Researcher: The target is a Flavobacterium nitrogen regulatory protein of the P-II family: MKLILITAISDYQKAIQEVLKKIGVKHYSFHDVHGYTQESQQEIEDNWFGAEIPSTDSVLFHIFLEDTQYDALTEAVQSLNASLDSESKVHVISLKIENHV

The starting minibinder is: SARAREAIRRTRRIIRRLPRPSHRLQGIYLRFAVAFGGDDPDAEEKKQEILRNLRALRASGEYPEAVSEIIRLVEAL

Folding the sequences together gives this model.
């Protein structure tokens, strides 16, 4: 079993939920987060001078995934990302679970 | 189905020709592509939700002619 983190802009939430349903993931949680990227000196200066905060409404999924479902999930997310014309991609991070109760 | 896959391909083609498609439009497209890319017993309910979202997007003024064409593609399913 793996802990999977999925991050994306909020506009992609429903598509991610459809993927999870399609591959048979029954148990997951998600919540709204603010996505923030600090990429340049100019962006830092813009934040310093005003209320212009380069944040994006995003979602973070927490998924306890069976090892046998991992390839199906990564393939589905790669397919979503291949169909996007945006720099905003769906990101998947996989963590081994050392211990749980 | 073959009809759904063709509608999905045509929708992507329409969106790719737009100079700056919104994340909202792209999110609706992604859901459409996933929900109709295979067999789904609740496809009619998802179709109506997708149409509601497309109509709301059109009402906001984003690329109304392109969104109307996408609506017609989804309605024909």
């Amino acid at each position: 079993m793996k802990l999977i983190l999925i991050t994306a802009i909020s506009d992609y939430q429903k598509a991610i939920q459809e993927v999870l349903k399609k591959i048979g993931v029954k148990h997951y949680s998600f919540h709204d987060v603010h996505g923030y990227t600090q990429e340049s000196q100019q962006e830092i200066e813009d934040n310093w001078f005003g209320a212009e905060i380069p944040s994006t409404d995003s979602v973070l999924f927490h998924i306890f995934l069976e090892d046998t479902q991992y390839d199906a999930l990564t393939e589905a997310v790669q397919s979503l990302n291949a169909s996007l014309d945006s720099e905003s991609k769906v990101h998947v991070i996989s963590l081994k679970i050392e211990n749980h109760v | 189905s073959a009809r759904a896959r063709e509608a999905i391909r045509r929708t992507r083609r329409i969106i790719r020709r737009l100079p700056r498609p919104s994340h909202r439009l792209q999110g609706i497209y992604l859901r459409f592509a996933v929900a109709f890319g295979g067999d789904d017993p609740d496809a009619e309910e998802k179709k109506q939700e997708i149409l509601r979202n497309l109509r709301a997007l059109r009402a906001s003024g984003e690329y109304p002619e392109a969104v109307s064409e996408i609506i017609r593609l989804v309605e024909a399913l």

Modeller: All structures and binding effects here are computed rather than measured, and may be mistaken.

Researcher: What's the verdict on V34I in the binder?

Modeller: Unfavourable, with far weaker predicted binding. V34, on helix 2, rests against target E18 and V19; with isoleucine, no reliable complex emerges. Isoleucine adds just one carbon, which suggests a tight fit. The starting design remains the reference, our basis for comparison until a variant beats it.

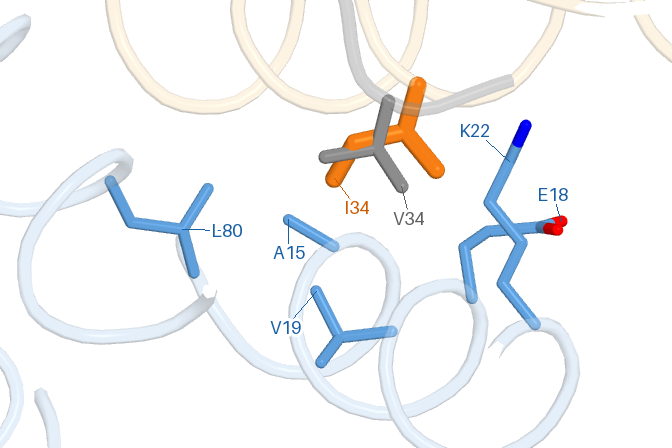
V34I beside target E18, V19 and K22, with the old side chain gray, the new one orange and target residues blue. The close-ups each come from a single predicted structure, whose polar contacts are dashed; the description keeps to bonds found in a majority of the models.

Researcher: Is this binder improved by P19D+L30A?

Modeller: It appears not; predicted binding hardly changes. Binder loop position 19 makes no lasting contact either way. On helix 2, L30 lies against target Y12 and L84, whereas alanine only grazes target A15, L80 and L84. Leucine's bulk seems dispensable, but neither mutation is kept.

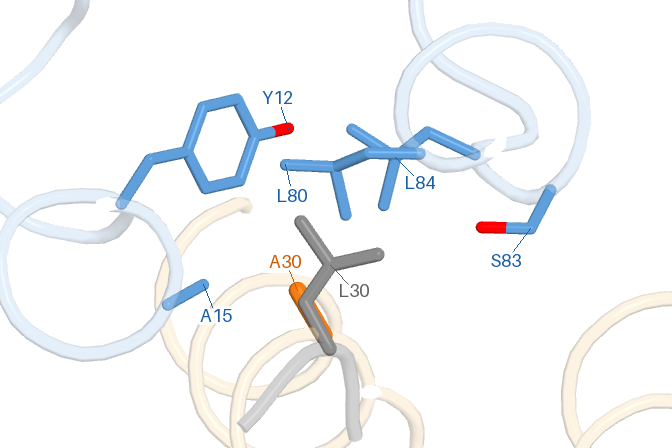
L30A near target Y12, A15, L80 and L84.

Researcher: Classify R16Y+H23F+L30E+E49Y as affinity-enhancing, affinity-reducing or neutral.

Modeller: Predicted to be strongly affinity-reducing. In the reference, binder H23 touches target I9 and D11 and hydrogen-bonds to S86, while binder R16 and E49 skim the target. The variant has no dependable placement. Losing histidine's bond or putting a charge beside hydrophobic target L84 could hurt, but the effects are inseparable.

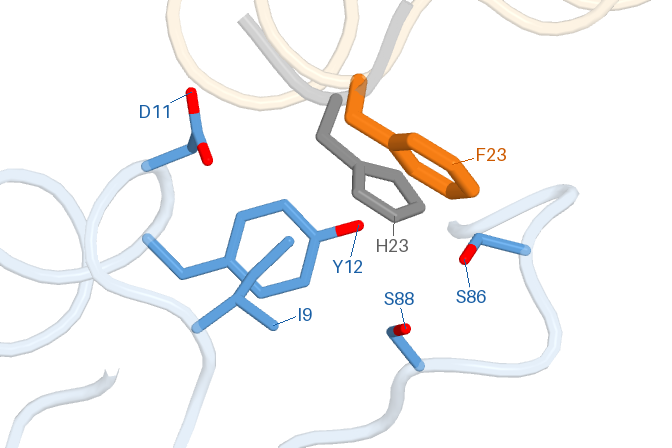
H23F, overlaid on the reference pose, near target I9, D11 and S86.

Researcher: Briefly, what is the expected effect of R31P?

Modeller: Expected to diminish binding greatly. R31, on helix 2, leans on target K14 and forms a salt bridge with target E18. The variant finds no convincing pose, plausibly because proline lacks the backbone hydrogen needed to maintain the helix.

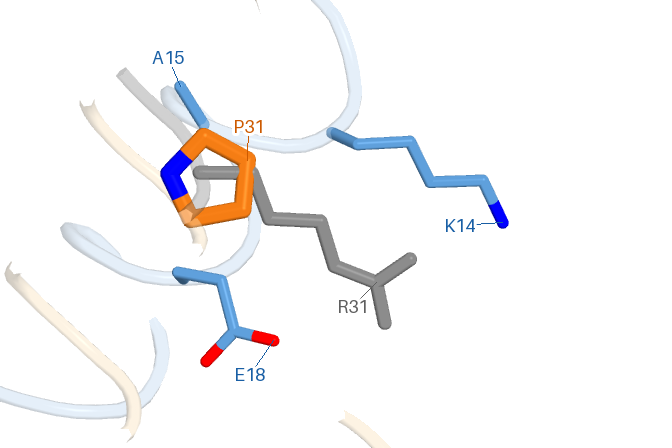
R31P, overlaid on the reference pose, near target K14, A15 and E18.

Researcher: What's the verdict on Q26N?

Modeller: Favourable: predicted binding improves. Q26, on helix 2, hydrogen-bonds to the backbone of target D85; the shorter asparagine instead nestles against target Y12 and L84. Binder Y29 gains contact with target S83 and L84, although binder H23 lets go of target D11 and S86. Closer packing may outweigh the lost bonds. This becomes the reference.

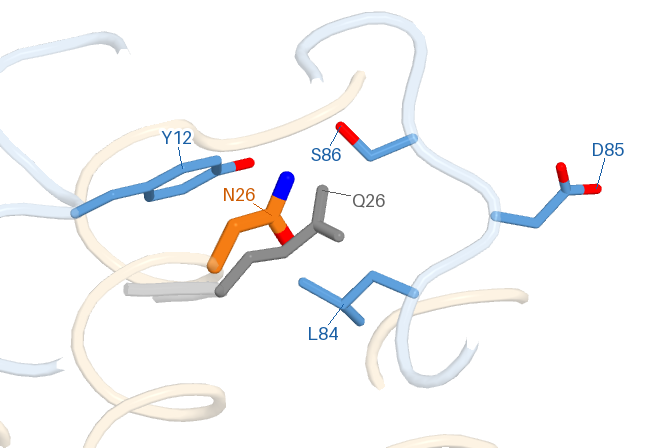
Q26N among target Y12, L84, D85 and S86.

Researcher: Is the binder improved by R31Y+N53S?

Modeller: It appears so, by a large predicted margin. Y31 gives up the salt bridge but still covers target K14 and E18 and adds A15. Binder H23, A35 and E49 gain packing against target D11, E18 and K14, respectively. The flat ring may suit alanine and the carbon stems of its charged neighbours. Position 53, on helix 3, stays outside the interface, though its contribution cannot be excluded. Both mutations join the reference.

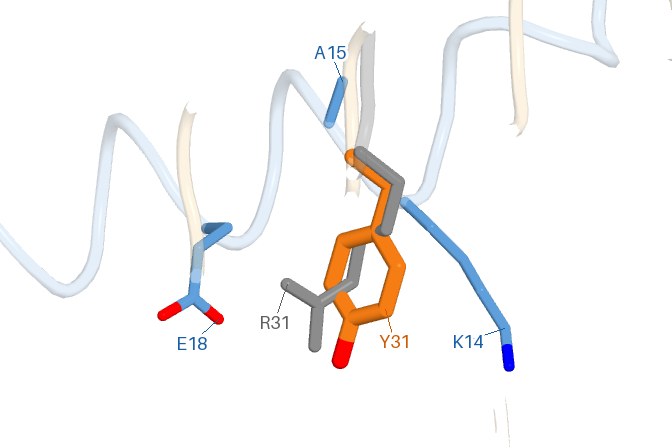
R31Y beside target K14, A15 and E18.

Researcher: How would you classify R16D+R24S+Y31I+V34M?

Modeller: Sharply affinity-reducing, as modelled. On helix 1, R16's salt bridge with target D85 becomes a meeting of negative charges. Binder I31 loses target E18, and M34 shifts from target V19 toward A15 and L80. Any of these could outweigh the new hydrogen bond from binder S24 to target D11.

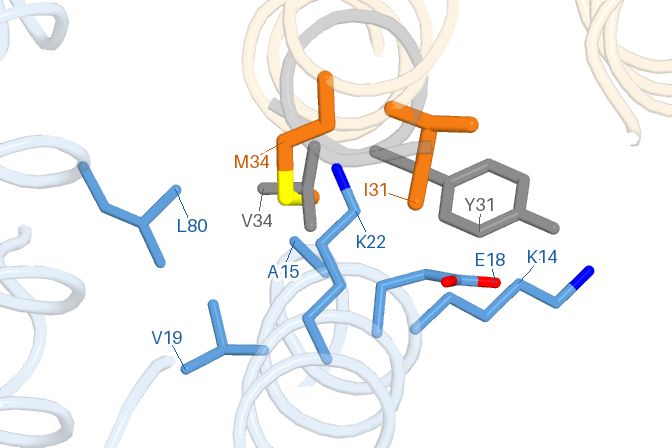
V34M and Y31I near target K14, A15, E18, V19 and L80.

Researcher: What effect is expected from Y31D+V34Y?

Modeller: Much weaker binding is expected. Binder Y31 and V34 both lie against the target helix bearing E18, and the variant cannot be placed with confidence. Aspartate may repel that glutamate, while tyrosine may overfill valine's space.

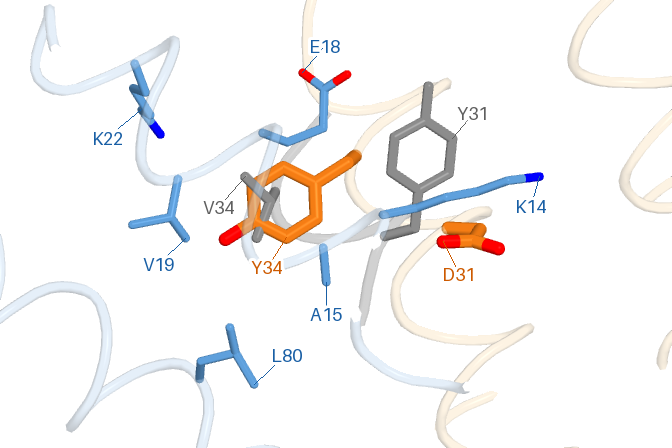
V34Y and Y31D near target A15, E18, V19 and K22.

Researcher: And the verdict on G27R?

Modeller: Unfavourable, with far weaker modelled binding. G27, on helix 2, brushes target D11 and Y12. Arginine might seem a good partner for that aspartate, yet no credible complex forms. The helix probably passes too close to accommodate a side chain.

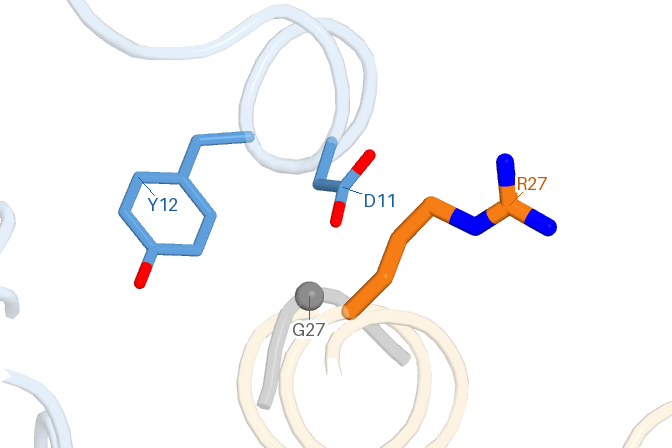
G27R beside target D11 and Y12.

Researcher: Does R3A improve the binder?

Modeller: It appears not; predicted binding is about the same. Neither residue at this helix 1 position engages the target, so the reference stands.

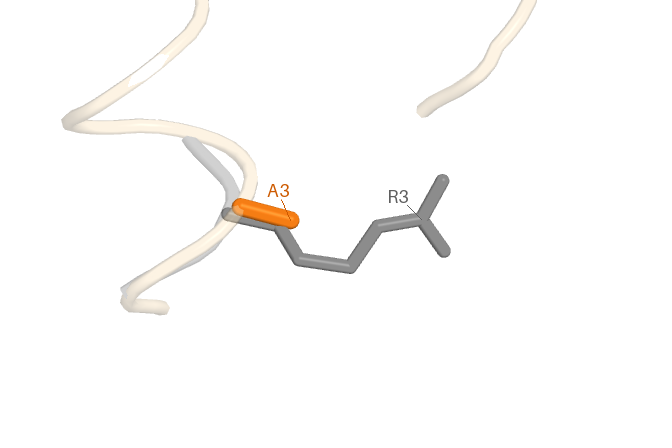
R3A, with no target residue close enough to draw.

Researcher: Classify R3A+T11S+V34P+A76G.

Modeller: Strongly affinity-reducing in the prediction. Binder positions 3, 11 and 76 make no stable target contact. P34 has a backbone hydrogen bond to target K22 but loses valine's packing against target E18, V19 and K22, and binder A35 also loses target E18. Proline may distort helix 2, while glycine could loosen helix 4.

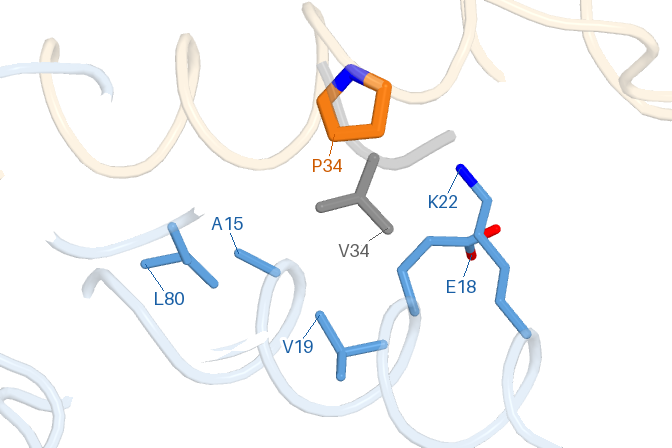
V34P near target E18, V19 and K22.

Researcher: In short, what should R24K+Y29V do to binding?

Modeller: It is expected to diminish it. On helix 2, either residue at position 24 only skims target D11. Y29 reaches target L84, but valine does not, and binder R12 loses its hold on target S83. The larger ring may help seat this edge of the interface.

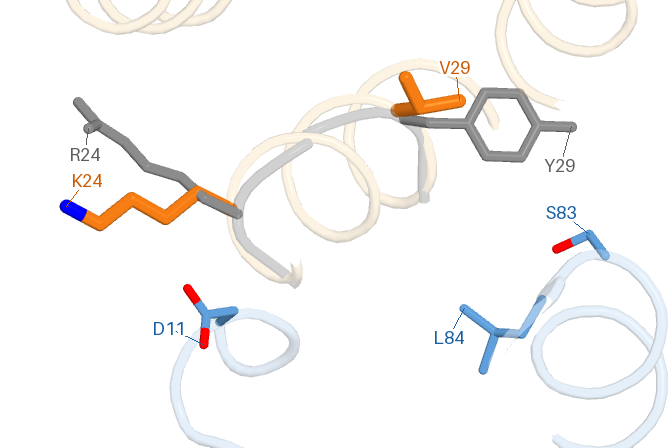
Y29V and R24K near target D11, S83 and L84.

Researcher: What's the verdict on R12H+H23W+R24G+D40Y?

Modeller: Unfavourable: predicted binding falls steeply. Binder H12 keeps the hydrogen bond to target S83's backbone but loses the packing there. W23 trades target D11 for T56 and S88, while G24 still grazes target D11. In a binder loop, Y40 removes both a repulsion with target E18 and a salt bridge with target K22. No single cause stands out.

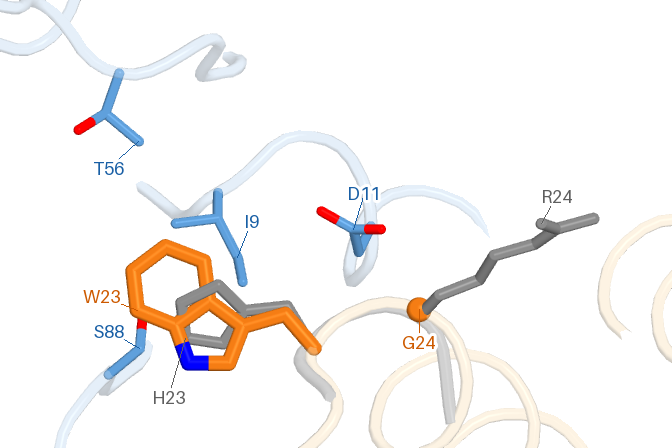
H23W and R24G near target I9, D11, T56 and S88.

Researcher: Is the binder improved by D39F?

Modeller: It appears not; modelled binding is essentially unchanged. Either loop residue just brushes target K22, so the ring seems to find little to hold. It is not kept.

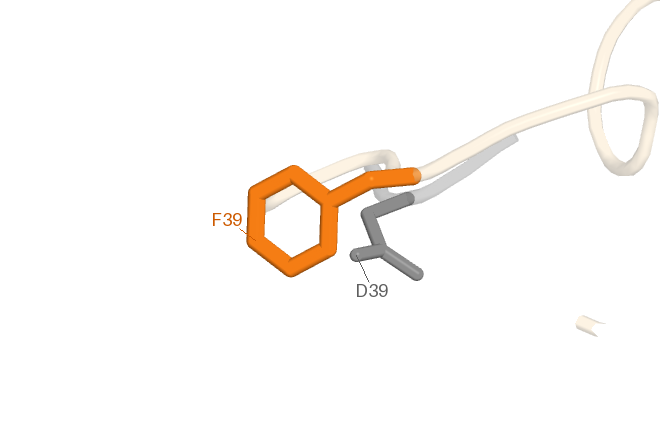
D39F, with no target residue near enough to show.

Researcher: Which class does Y29D+L30M fall into?

Modeller: Affinity-reducing, with a large predicted loss. Binder M30 retains leucine's contacts and adds target A15, but D29 abandons target L84, and binder R12 loses its hydrogen bond to target S83. A short, charged side chain is probably a poor substitute for a ring against leucine, though methionine could also contribute.

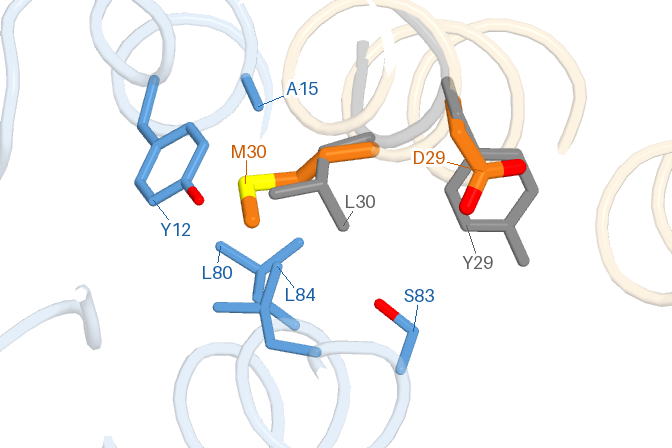
L30M and Y29D among target Y12, A15, L80, S83 and L84.

Researcher: What is the expected effect of G27A+D39I?

Modeller: Expected to diminish binding greatly. A27 presses against target D11 and Y12, but binder R12, Y29 and A35 lose interactions with target S83, L84 and E18, respectively. Binder position 39 remains peripheral. Alongside G27R, this suggests that even a methyl group props the helix away, although alanine is not tested alone.

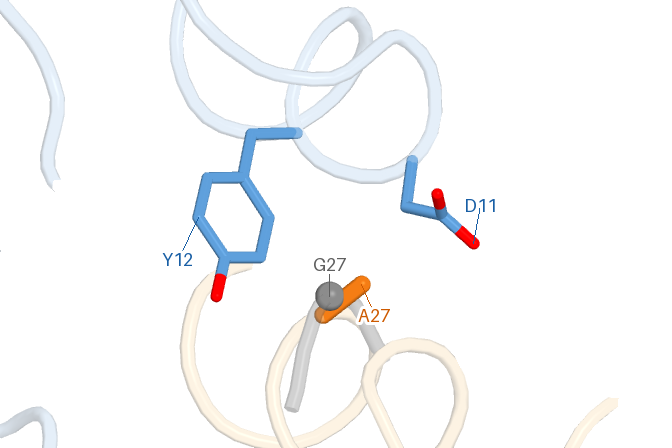
G27A beside target D11 and Y12.

Researcher: What's the verdict on T11S+G37S+Y63H+L77I?

Modeller: Favourable: computed binding improves. S37, in a binder loop, now lightly touches target K22, and binder I15 settles against target L84. The other mutated positions have no persistent target contact, so the contacts do not clearly explain the gain. All four mutations enter the reference.

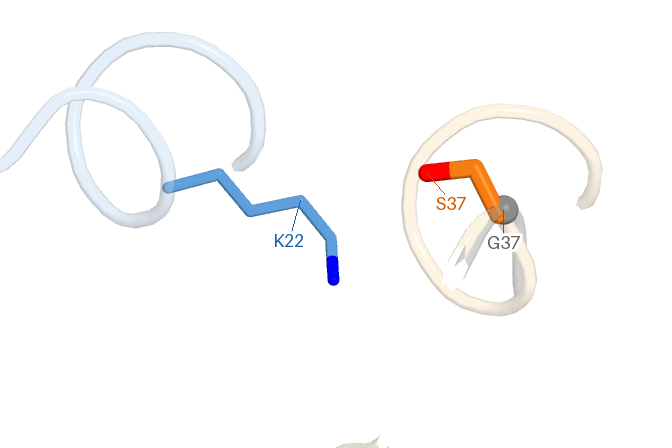
G37S near target K22.

Researcher: Which design is best overall?

Modeller: The one carrying T11S+Q26N+R31Y+G37S+N53S+Y63H+L77I, which has a confidently modelled interface and far better predicted binding than the start: SARAREAIRRSRRIIRRLPRPSHRLNGIYLYFAVAFSGDDPDAEEKKQEILRSLRALRASGEHPEAVSEIIRLVEAI

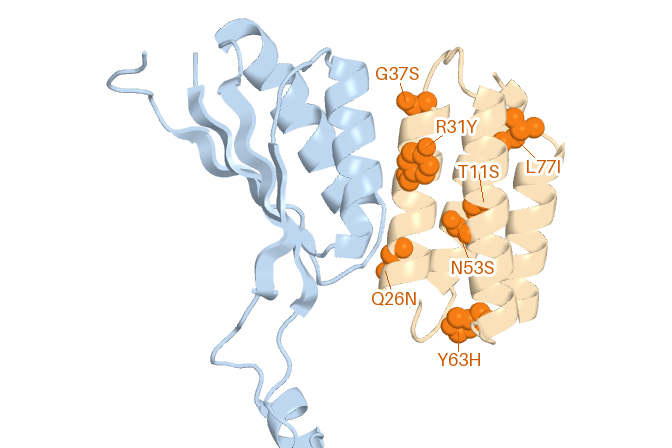
The final complex, with the target pale blue, the binder pale orange and side chains differing from the start as orange spheres.

Researcher: What does this target want from a binder?

Modeller: The predictions favour a closely seated helix 2. Binder N26, Y29 and L30 gather around target L84, with asparagine preferred to glutamine at 26, apparently a ring at 29, and a nonpolar residue at 30, where alanine is tolerated. Glycine at 27 seems to permit the close approach. Along the target helix from K14 to K22, they favour tyrosine at binder position 31 and compact valine at 34.

Around that core, binder H23 meets target I9 and D11, and binder R12 hydrogen-bonds to target S83. Binder R16, D42, K46 and E49 supply opposite charges to target D85, K21, E18 and K14, respectively.

The predictions argue against side chains at binder position 27, extra bulk at 34, proline in helix 2, and acidic residues at 16 or 29 to 31, though the evidence on acids comes entirely from combined mutations.